Reshaping a nanobody interface against a FluMu N-terminal domain protein

The target is a Mu-like prophage FluMu N-terminal domain-containing protein from Hyphomicrobiales, possibly just one domain of it. Its site combines strand, helix and loop residues, and the binder is a 124-residue nanobody.

Target sequence: MKTVTILSDFSGYPNGKDERVFAKGDEPELSNEYADLLVSKGLAREVATPKSPAKAEPATPAQKDADA

Starting nanobody: QVQLVESGGGLVQAGGSLKVSCAASGRTSSINAMAWFRQAPGKEREFVSGISRDGRTKYADSVKGRFTISRDNTKNTVSLQMDSLKPEDTAVYYCAADDTPYLDMSIAAAYDYWGQGTQVTVSS

Structure prediction before any mutation:
Amino acid sequence: MKTVTILSDFSGYPNGKDERVFAKGDEPELSNEYADLLVSKGLAREVATPKSPAKAEPATPAQKDADA
Amino acid sequence: QVQLVESGGGLVQAGGSLKVSCAASGRTSSINAMAWFRQAPGKEREFVSGISRDGRTKYADSVKGRFTISRDNTKNTVSLQMDSLKPEDTAVYYCAADDTPYLDMSIAAAYDYWGQGTQVTVSS
């Protein structure tokens, strides 16, 4: 399970059968697979981890890998 | 890759009928849902109708009872029969296709493949 921020109002079928309505700004907990689908479609983004500082986080040496 | 080609658009009088078609080519075995969206001048693109591989259909409220979507899975063609046309149906009609059953057919962001659009104009 992971939490995402919903970027647009939409409906989906997390289990392929049962409709679930999502509203922009919602932060639901979703299966890893469904959350990844929504992120790949631009409908959601992963919630930032609690470790991220309020200011710019120092990037790892391979920051492209960290931001993928 | 999937290519979508719309056809059948044109000018029609209010109360008339028109059929638009969309043919898919390429890696069509991965297509799950095909749908029609439309965009009128000065308006946002909106969902019109969709049909899944298993034949489940959905219609926007504004077109229910007037439009009928159909799909030929062997030819990967979707058609939209538009009856009782009104001037407010005037728009560019876009065919769209996706390969996932996990999002509602009305969501434009769910669709990976889009046609170039065909103009439908309904005169009063």

Every structure and binding effect here is a computed prediction, not an experimental finding. Residues are numbered sequentially along each chain, without an antibody numbering scheme.

The target's site comprises strand residues Phe10, Ser11 and Gly12, helical residues Tyr34, Leu37, Leu38 and Lys41, and loop residues Tyr13, Gly16, Glu19 and Leu43. The nanobody meets it with its third binding loop, CDR3. Each trial swaps binder residues in the baseline, the best design so far, and is judged against it.

In trial 1, Ala110→Asp is predicted to weaken binding. The alanine's backbone hydrogen-bonds to target Lys41. An acid might seem a natural partner for lysine, but the variant cannot be placed reliably on the target, so the cause of the loss is uncertain. Alanine stays.

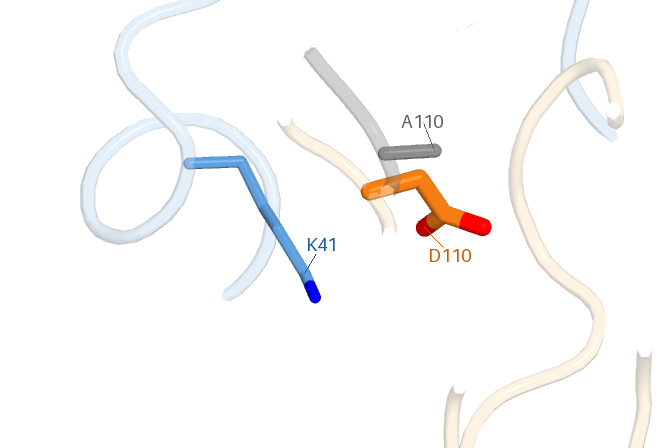
Ala110→Asp beside target Lys41, with the old side chain gray, the new one orange and the target blue. Here and below, any dashes link polar atoms that lie close in one sampled model; a bond that most other predictions lack is treated as absent in the text.

With Asp104→Asn, in trial 2, predicted binding improves. The aspartate shares a backbone hydrogen bond with target Ser11 but holds its negative charge near target Glu19. Asparagine keeps the backbone bond and adds hydrogen bonds to both residues. A neutral amide of similar size probably turns repulsion into attraction. This design becomes the baseline.

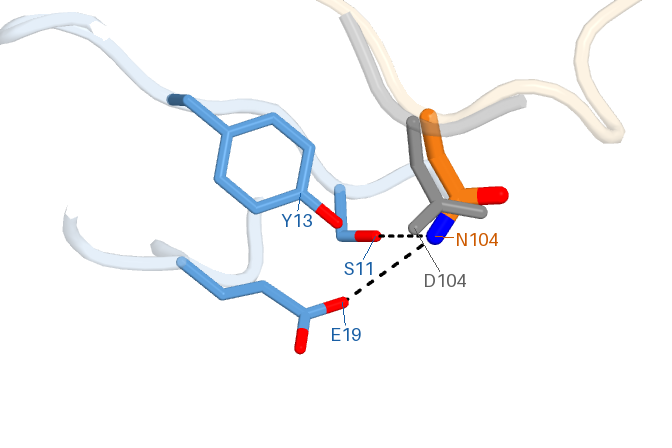
Asp104→Asn with target Ser11, Tyr13 and Glu19.

In trial 3, Ala109→Glu behaves in the model about like the baseline. Both side chains rest against target Leu43, and the new charge finds no partner, which may explain the indifference. The swap is not adopted here.

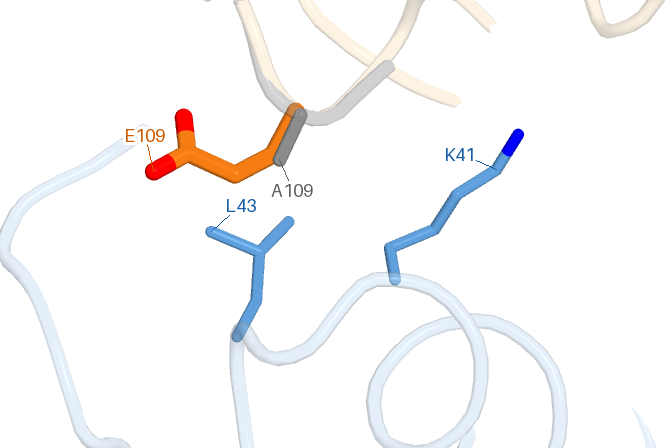
Ala109→Glu with target Lys41 and Leu43.

For Arg56→Ser/Tyr102→Phe/Asn104→Ala, trial 4, predicted affinity falls below the baseline. Binder Arg56, in CDR2, has no lasting target contact, while binder Tyr102 lies against target Tyr13, Gly16, Tyr34 and Leu37. Alanine lacks the amide that suits target Ser11 and Glu19, a plausible cost, but with combined swaps and no dependable bound structure, blame cannot be assigned. None is kept.

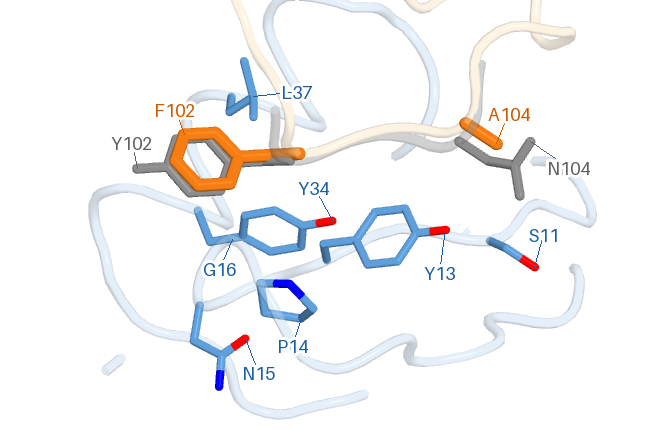
Tyr102→Phe/Asn104→Ala with target Ser11, Tyr13, Gly16, Tyr34 and Leu37.

In trial 5, Asp99→Asn/Tyr102→Leu/Ile107→Leu/Ala109→Glu strengthens modelled binding. Binder Leu102 gives up the ring's packing against target Tyr13 and Gly16, yet still touches Tyr34 and Leu37 and keeps its backbone hydrogen bonds to Tyr13 and Tyr34. Binder Leu107 reaches target Leu43 as well as Phe10, the isoleucine's partner in the baseline. Binder Asn99 now grazes target Lys41, and position 109 remains against target Leu43. No single swap can take credit, though position 102 evidently needs no ring. All four enter the baseline.

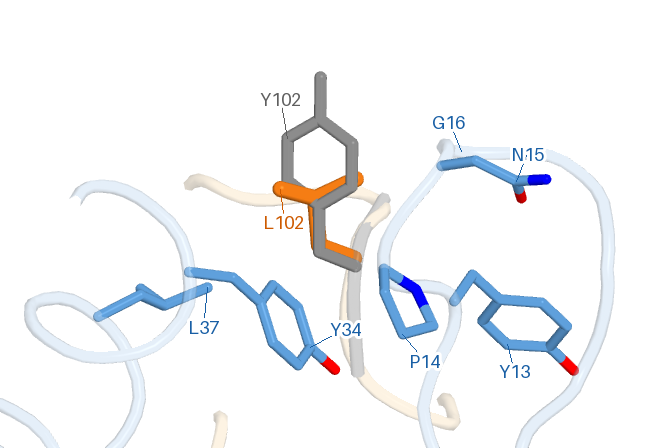
Tyr102→Leu with target Tyr13, Gly16, Tyr34 and Leu37.

With Asn99→Ser/Pro101→Tyr/Leu103→Phe/Ala110→Leu, trial 6, binding is expected to be severely compromised. Binder Asn99 and Pro101 only brush the target, but Leu103 nestles among target Phe10, Leu37, Lys41 and Leu43, and binder Ala110 bonds to that lysine. Extra bulk may crowd this region, although no trustworthy complex emerges to show it. The baseline stands.

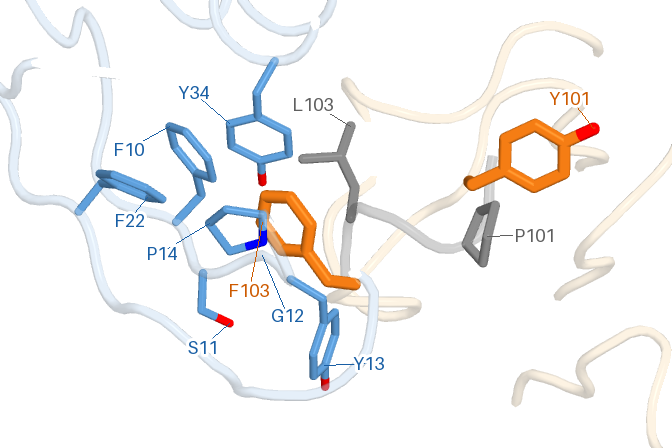
Pro101→Tyr/Leu103→Phe, laid onto the earlier design's pose, with target Phe10, Ser11, Tyr13 and Tyr34.

In trial 7, Pro101→Val/Leu107→Pro/Ala110→Gln behaves as a much poorer binder in the model and is dropped. The old residues lightly touch target Tyr13, cover Phe10 and Leu43, and bond to Lys41, respectively. The new contacts are unresolved. Because proline restricts the backbone, removing one and adding another could reshape CDR3.

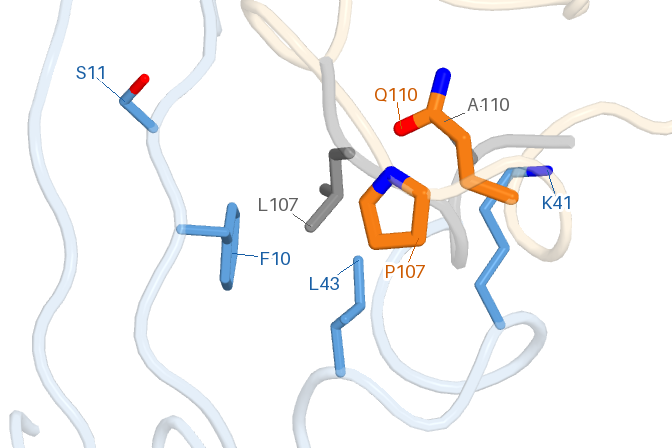
Leu107→Pro/Ala110→Gln with target Phe10, Ser11, Lys41 and Leu43.

For Thr100→Ser, trial 8, computed affinity is diminished. Threonine only skims target Leu37, whereas serine, a methyl group smaller, sits more fully against it. These contacts do not explain the loss. The baseline is unchanged.

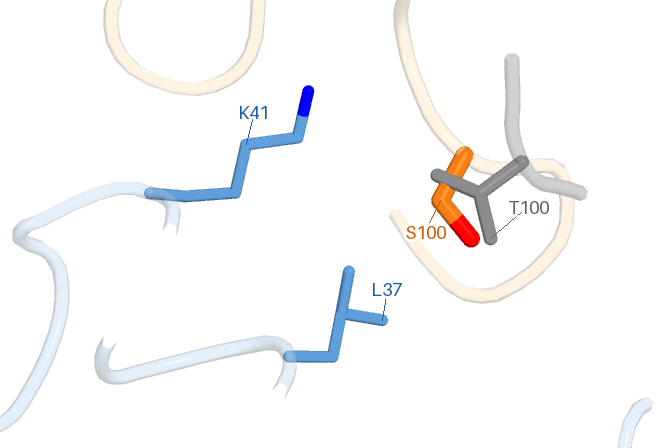
Thr100→Ser with target Leu37 and Lys41.

In trial 9, Leu102→Asp greatly weakens predicted binding. Leucine covers target Tyr34 and Leu37, while the aspartate variant has no reliable placement. Shedding water from a carboxylate to press it against nonpolar surface is costly, which probably explains why tyrosine and leucine fit here better. Leucine stays.

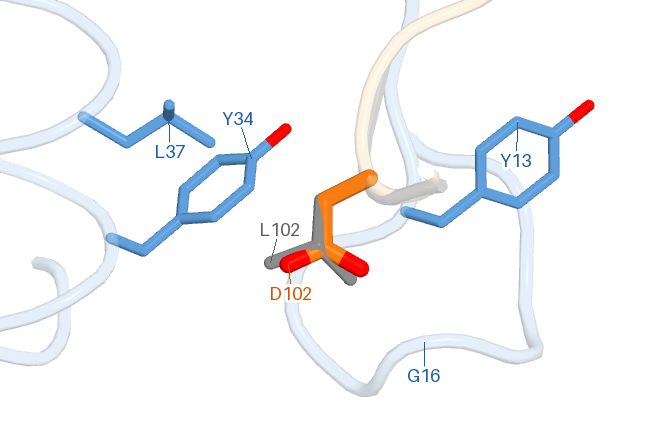
Leu102→Asp with target Tyr13, Gly16, Tyr34 and Leu37.

With Leu102→Val/Leu103→Asp/Asn104→Glu, trial 10, binding is expected to suffer heavily. The new arrangement is uncertain, but the old contacts suggest several costs: less reach toward target Tyr34 and Leu37, a charge in the hydrophobic patch around target Phe10, and an acid again beside target Glu19. The swaps are discarded.

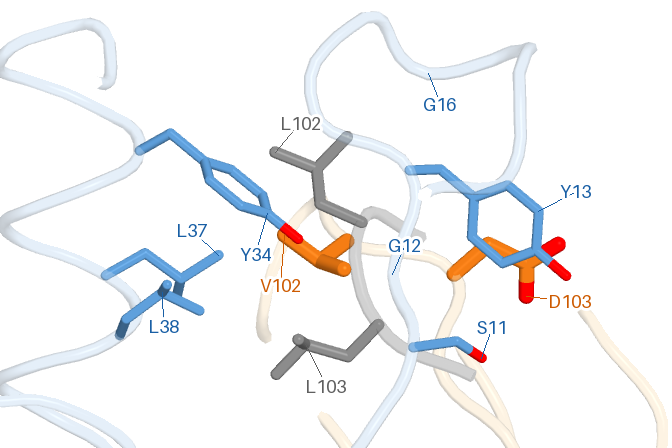
Leu102→Val/Leu103→Asp, laid onto the earlier design's pose, with target Tyr13, Tyr34, Leu37 and Leu38.

In trial 11, Thr100→Val/Asn104→His/Leu107→Met/Glu109→Asp is modelled as a far weaker binder and is set aside. Histidine may fail to reproduce the asparagine's hydrogen bonds to target Ser11 and Glu19, and the other swaps alter residues touching target Leu37, Phe10 and Leu43. No dependable structure emerges, and the effects cannot be separated.

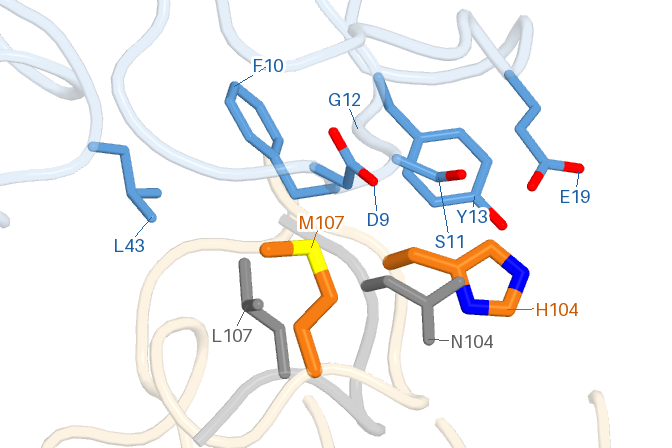
Asn104→His/Leu107→Met with target Phe10, Ser11, Glu19 and Leu43.

For Ala33→Leu/Asp98→Glu/Thr100→Ser, trial 12, predicted affinity is greatly improved. Binder Asp98 has no persistent target contact, but glutamate, one methylene longer, forms a salt bridge with target Lys41, which already pairs with binder Asp112. Binder Ser100 again settles against target Leu37, and binder position 33, in CDR1, makes no stable target contact either way. Since the serine swap alone was unfavorable, the salt bridge is an appealing explanation, but it is not tested alone and Leu33 could act indirectly. All three swaps join the baseline.

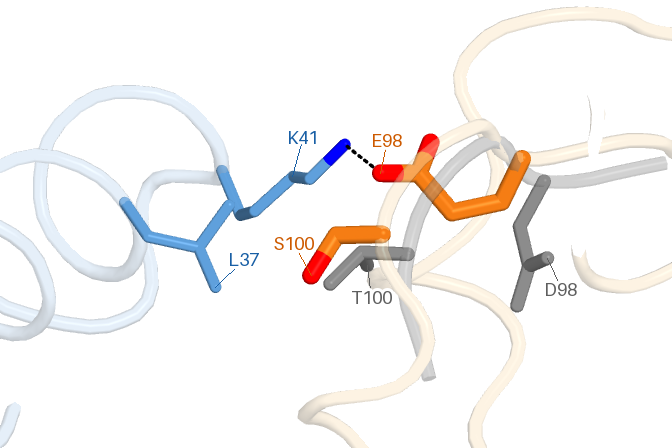
Asp98→Glu/Thr100→Ser with target Leu37 and Lys41.

With Leu102→Glu/Leu103→Phe/Asp112→Thr, trial 13, predicted binding is badly compromised. The swaps put a charge where leucine covers target Tyr34 and Leu37, enlarge the neighboring leucine, and remove an acid paired with target Lys41. Any could contribute, and the variant's placement is too uncertain to say more. The baseline holds.

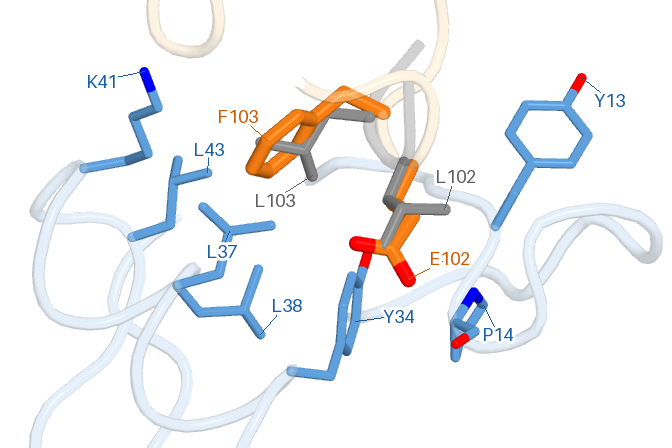
Leu102→Glu/Leu103→Phe with target Tyr13, Tyr34, Leu37, Lys41 and Leu43.

In trial 14, Leu102→Val/Leu103→Thr/Leu107→Val/Asp112→Glu behaves as a much weaker binder in the model, with no well-defined complex. The shorter, beta-branched side chains may fall short of the leucines' partners, including target Phe10, Tyr34 and Leu37. Glutamate keeps the charge facing target Lys41 but changes its reach. Nothing is carried forward.

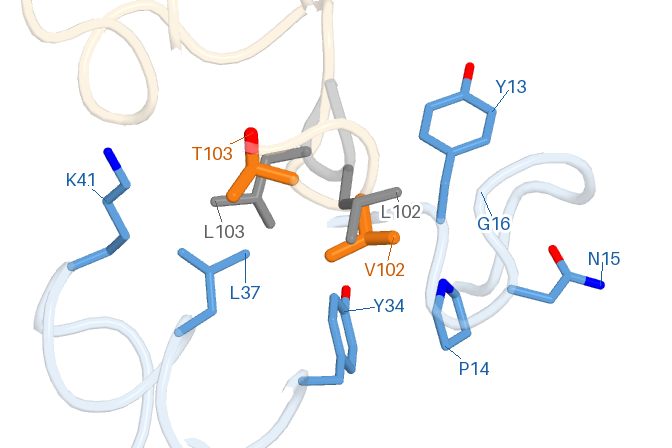
Leu102→Val/Leu103→Thr with target Tyr13, Tyr34, Leu37 and Lys41.

For Ser100→Ala/Pro101→Thr/Asn104→Tyr/Leu107→Gly, trial 15, computed affinity drops steeply. Glycine has no side chain to cover target Phe10, and tyrosine is much bulkier than the amide bonded to target Ser11 and Glu19. The other swaps alter the loop beside target Leu37 and Tyr13. With the new contacts unresolved, these remain only possible causes. The baseline is retained.

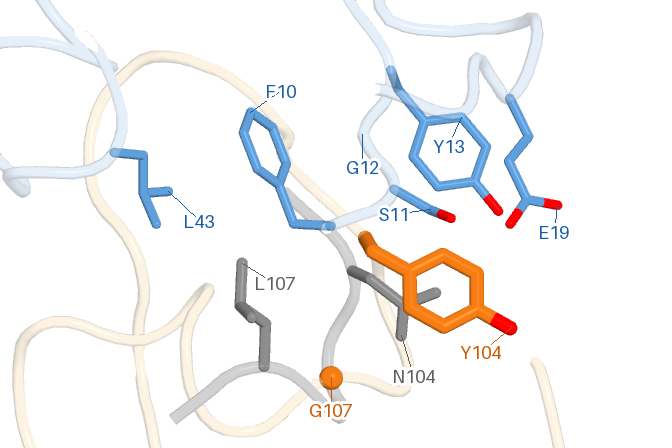
Asn104→Tyr/Leu107→Gly with target Phe10, Ser11, Glu19 and Leu43.

In trial 16, Ser100→Trp/Leu102→Phe/Leu103→Phe sharply weakens predicted binding. Binder Trp100 still meets target Leu37. Binder Phe102 keeps the backbone hydrogen bonds and lies against target Tyr13, Gly16 and Tyr34, but leaves Leu37. Binder Phe103 gains target Leu38 and loses Phe10. The rings may fit less well despite ample contact, though the contacts alone do not explain so large a loss. The swaps are not kept.

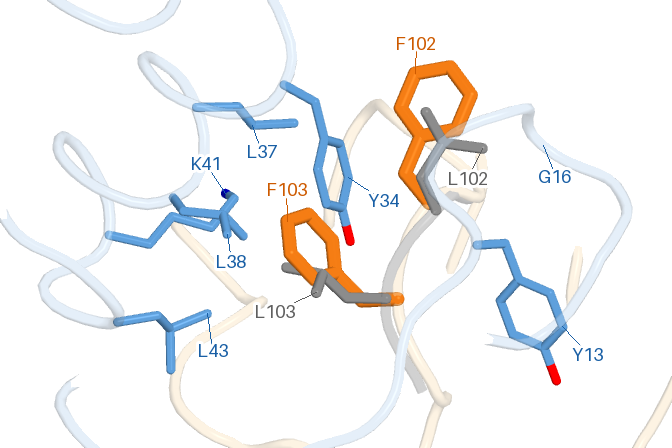
Leu102→Phe/Leu103→Phe, with the old binder laid onto the new pose, beside target Tyr13, Tyr34, Leu37, Leu38 and Leu43.

The best design is the one from trial 12, carrying Ala33→Leu/Asp98→Glu/Asp99→Asn/Thr100→Ser/Tyr102→Leu/Asp104→Asn/Ile107→Leu/Ala109→Glu. It is predicted to bind far better than the start, and its interface is modelled with confidence.

Final nanobody: QVQLVESGGGLVQAGGSLKVSCAASGRTSSINLMAWFRQAPGKEREFVSGISRDGRTKYADSVKGRFTISRDNTKNTVSLQMDSLKPEDTAVYYCAAENSPLLNMSLAEAYDYWGQGTQVTVSS

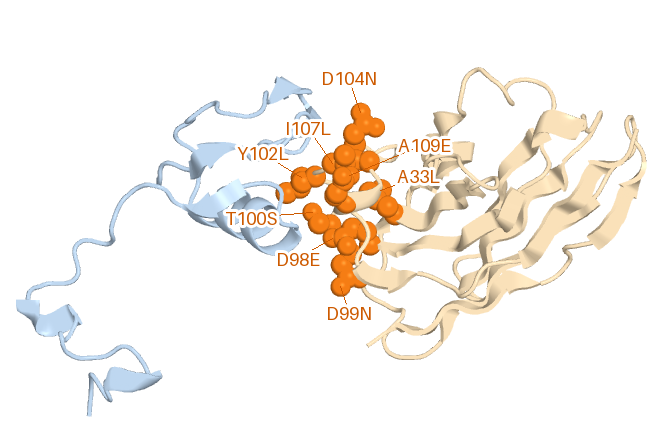
The final complex, with the target pale blue, the binder pale orange and side chains that differ from the start as orange spheres.

Against this target, the predictions favor a CDR3 with a nonpolar center and matched polar edges. Leucines at binder positions 102, 103 and 107 cover the patch formed by target Phe10, Tyr34, Leu37 and Leu43, while the backbone at 102 and 104 pairs with target Tyr13 and Ser11. Position 104 favors asparagine, a neutral amide beside target Glu19 and the only gain shown by a lone swap. Target Lys41 is met by acids at binder positions 98 and 112 and by the backbone of binder Ala110. Position 109 accepts alanine or glutamate.

The predictions disfavor aspartate at binder positions 102, 104 and 110, and serine at 100 is unfavorable alone despite its place in the best design. Less certainly, because those swaps come in groups, they argue against aromatic or polar residues at 103, rings at 104, short side chains or proline at 107, and added bulk at 110.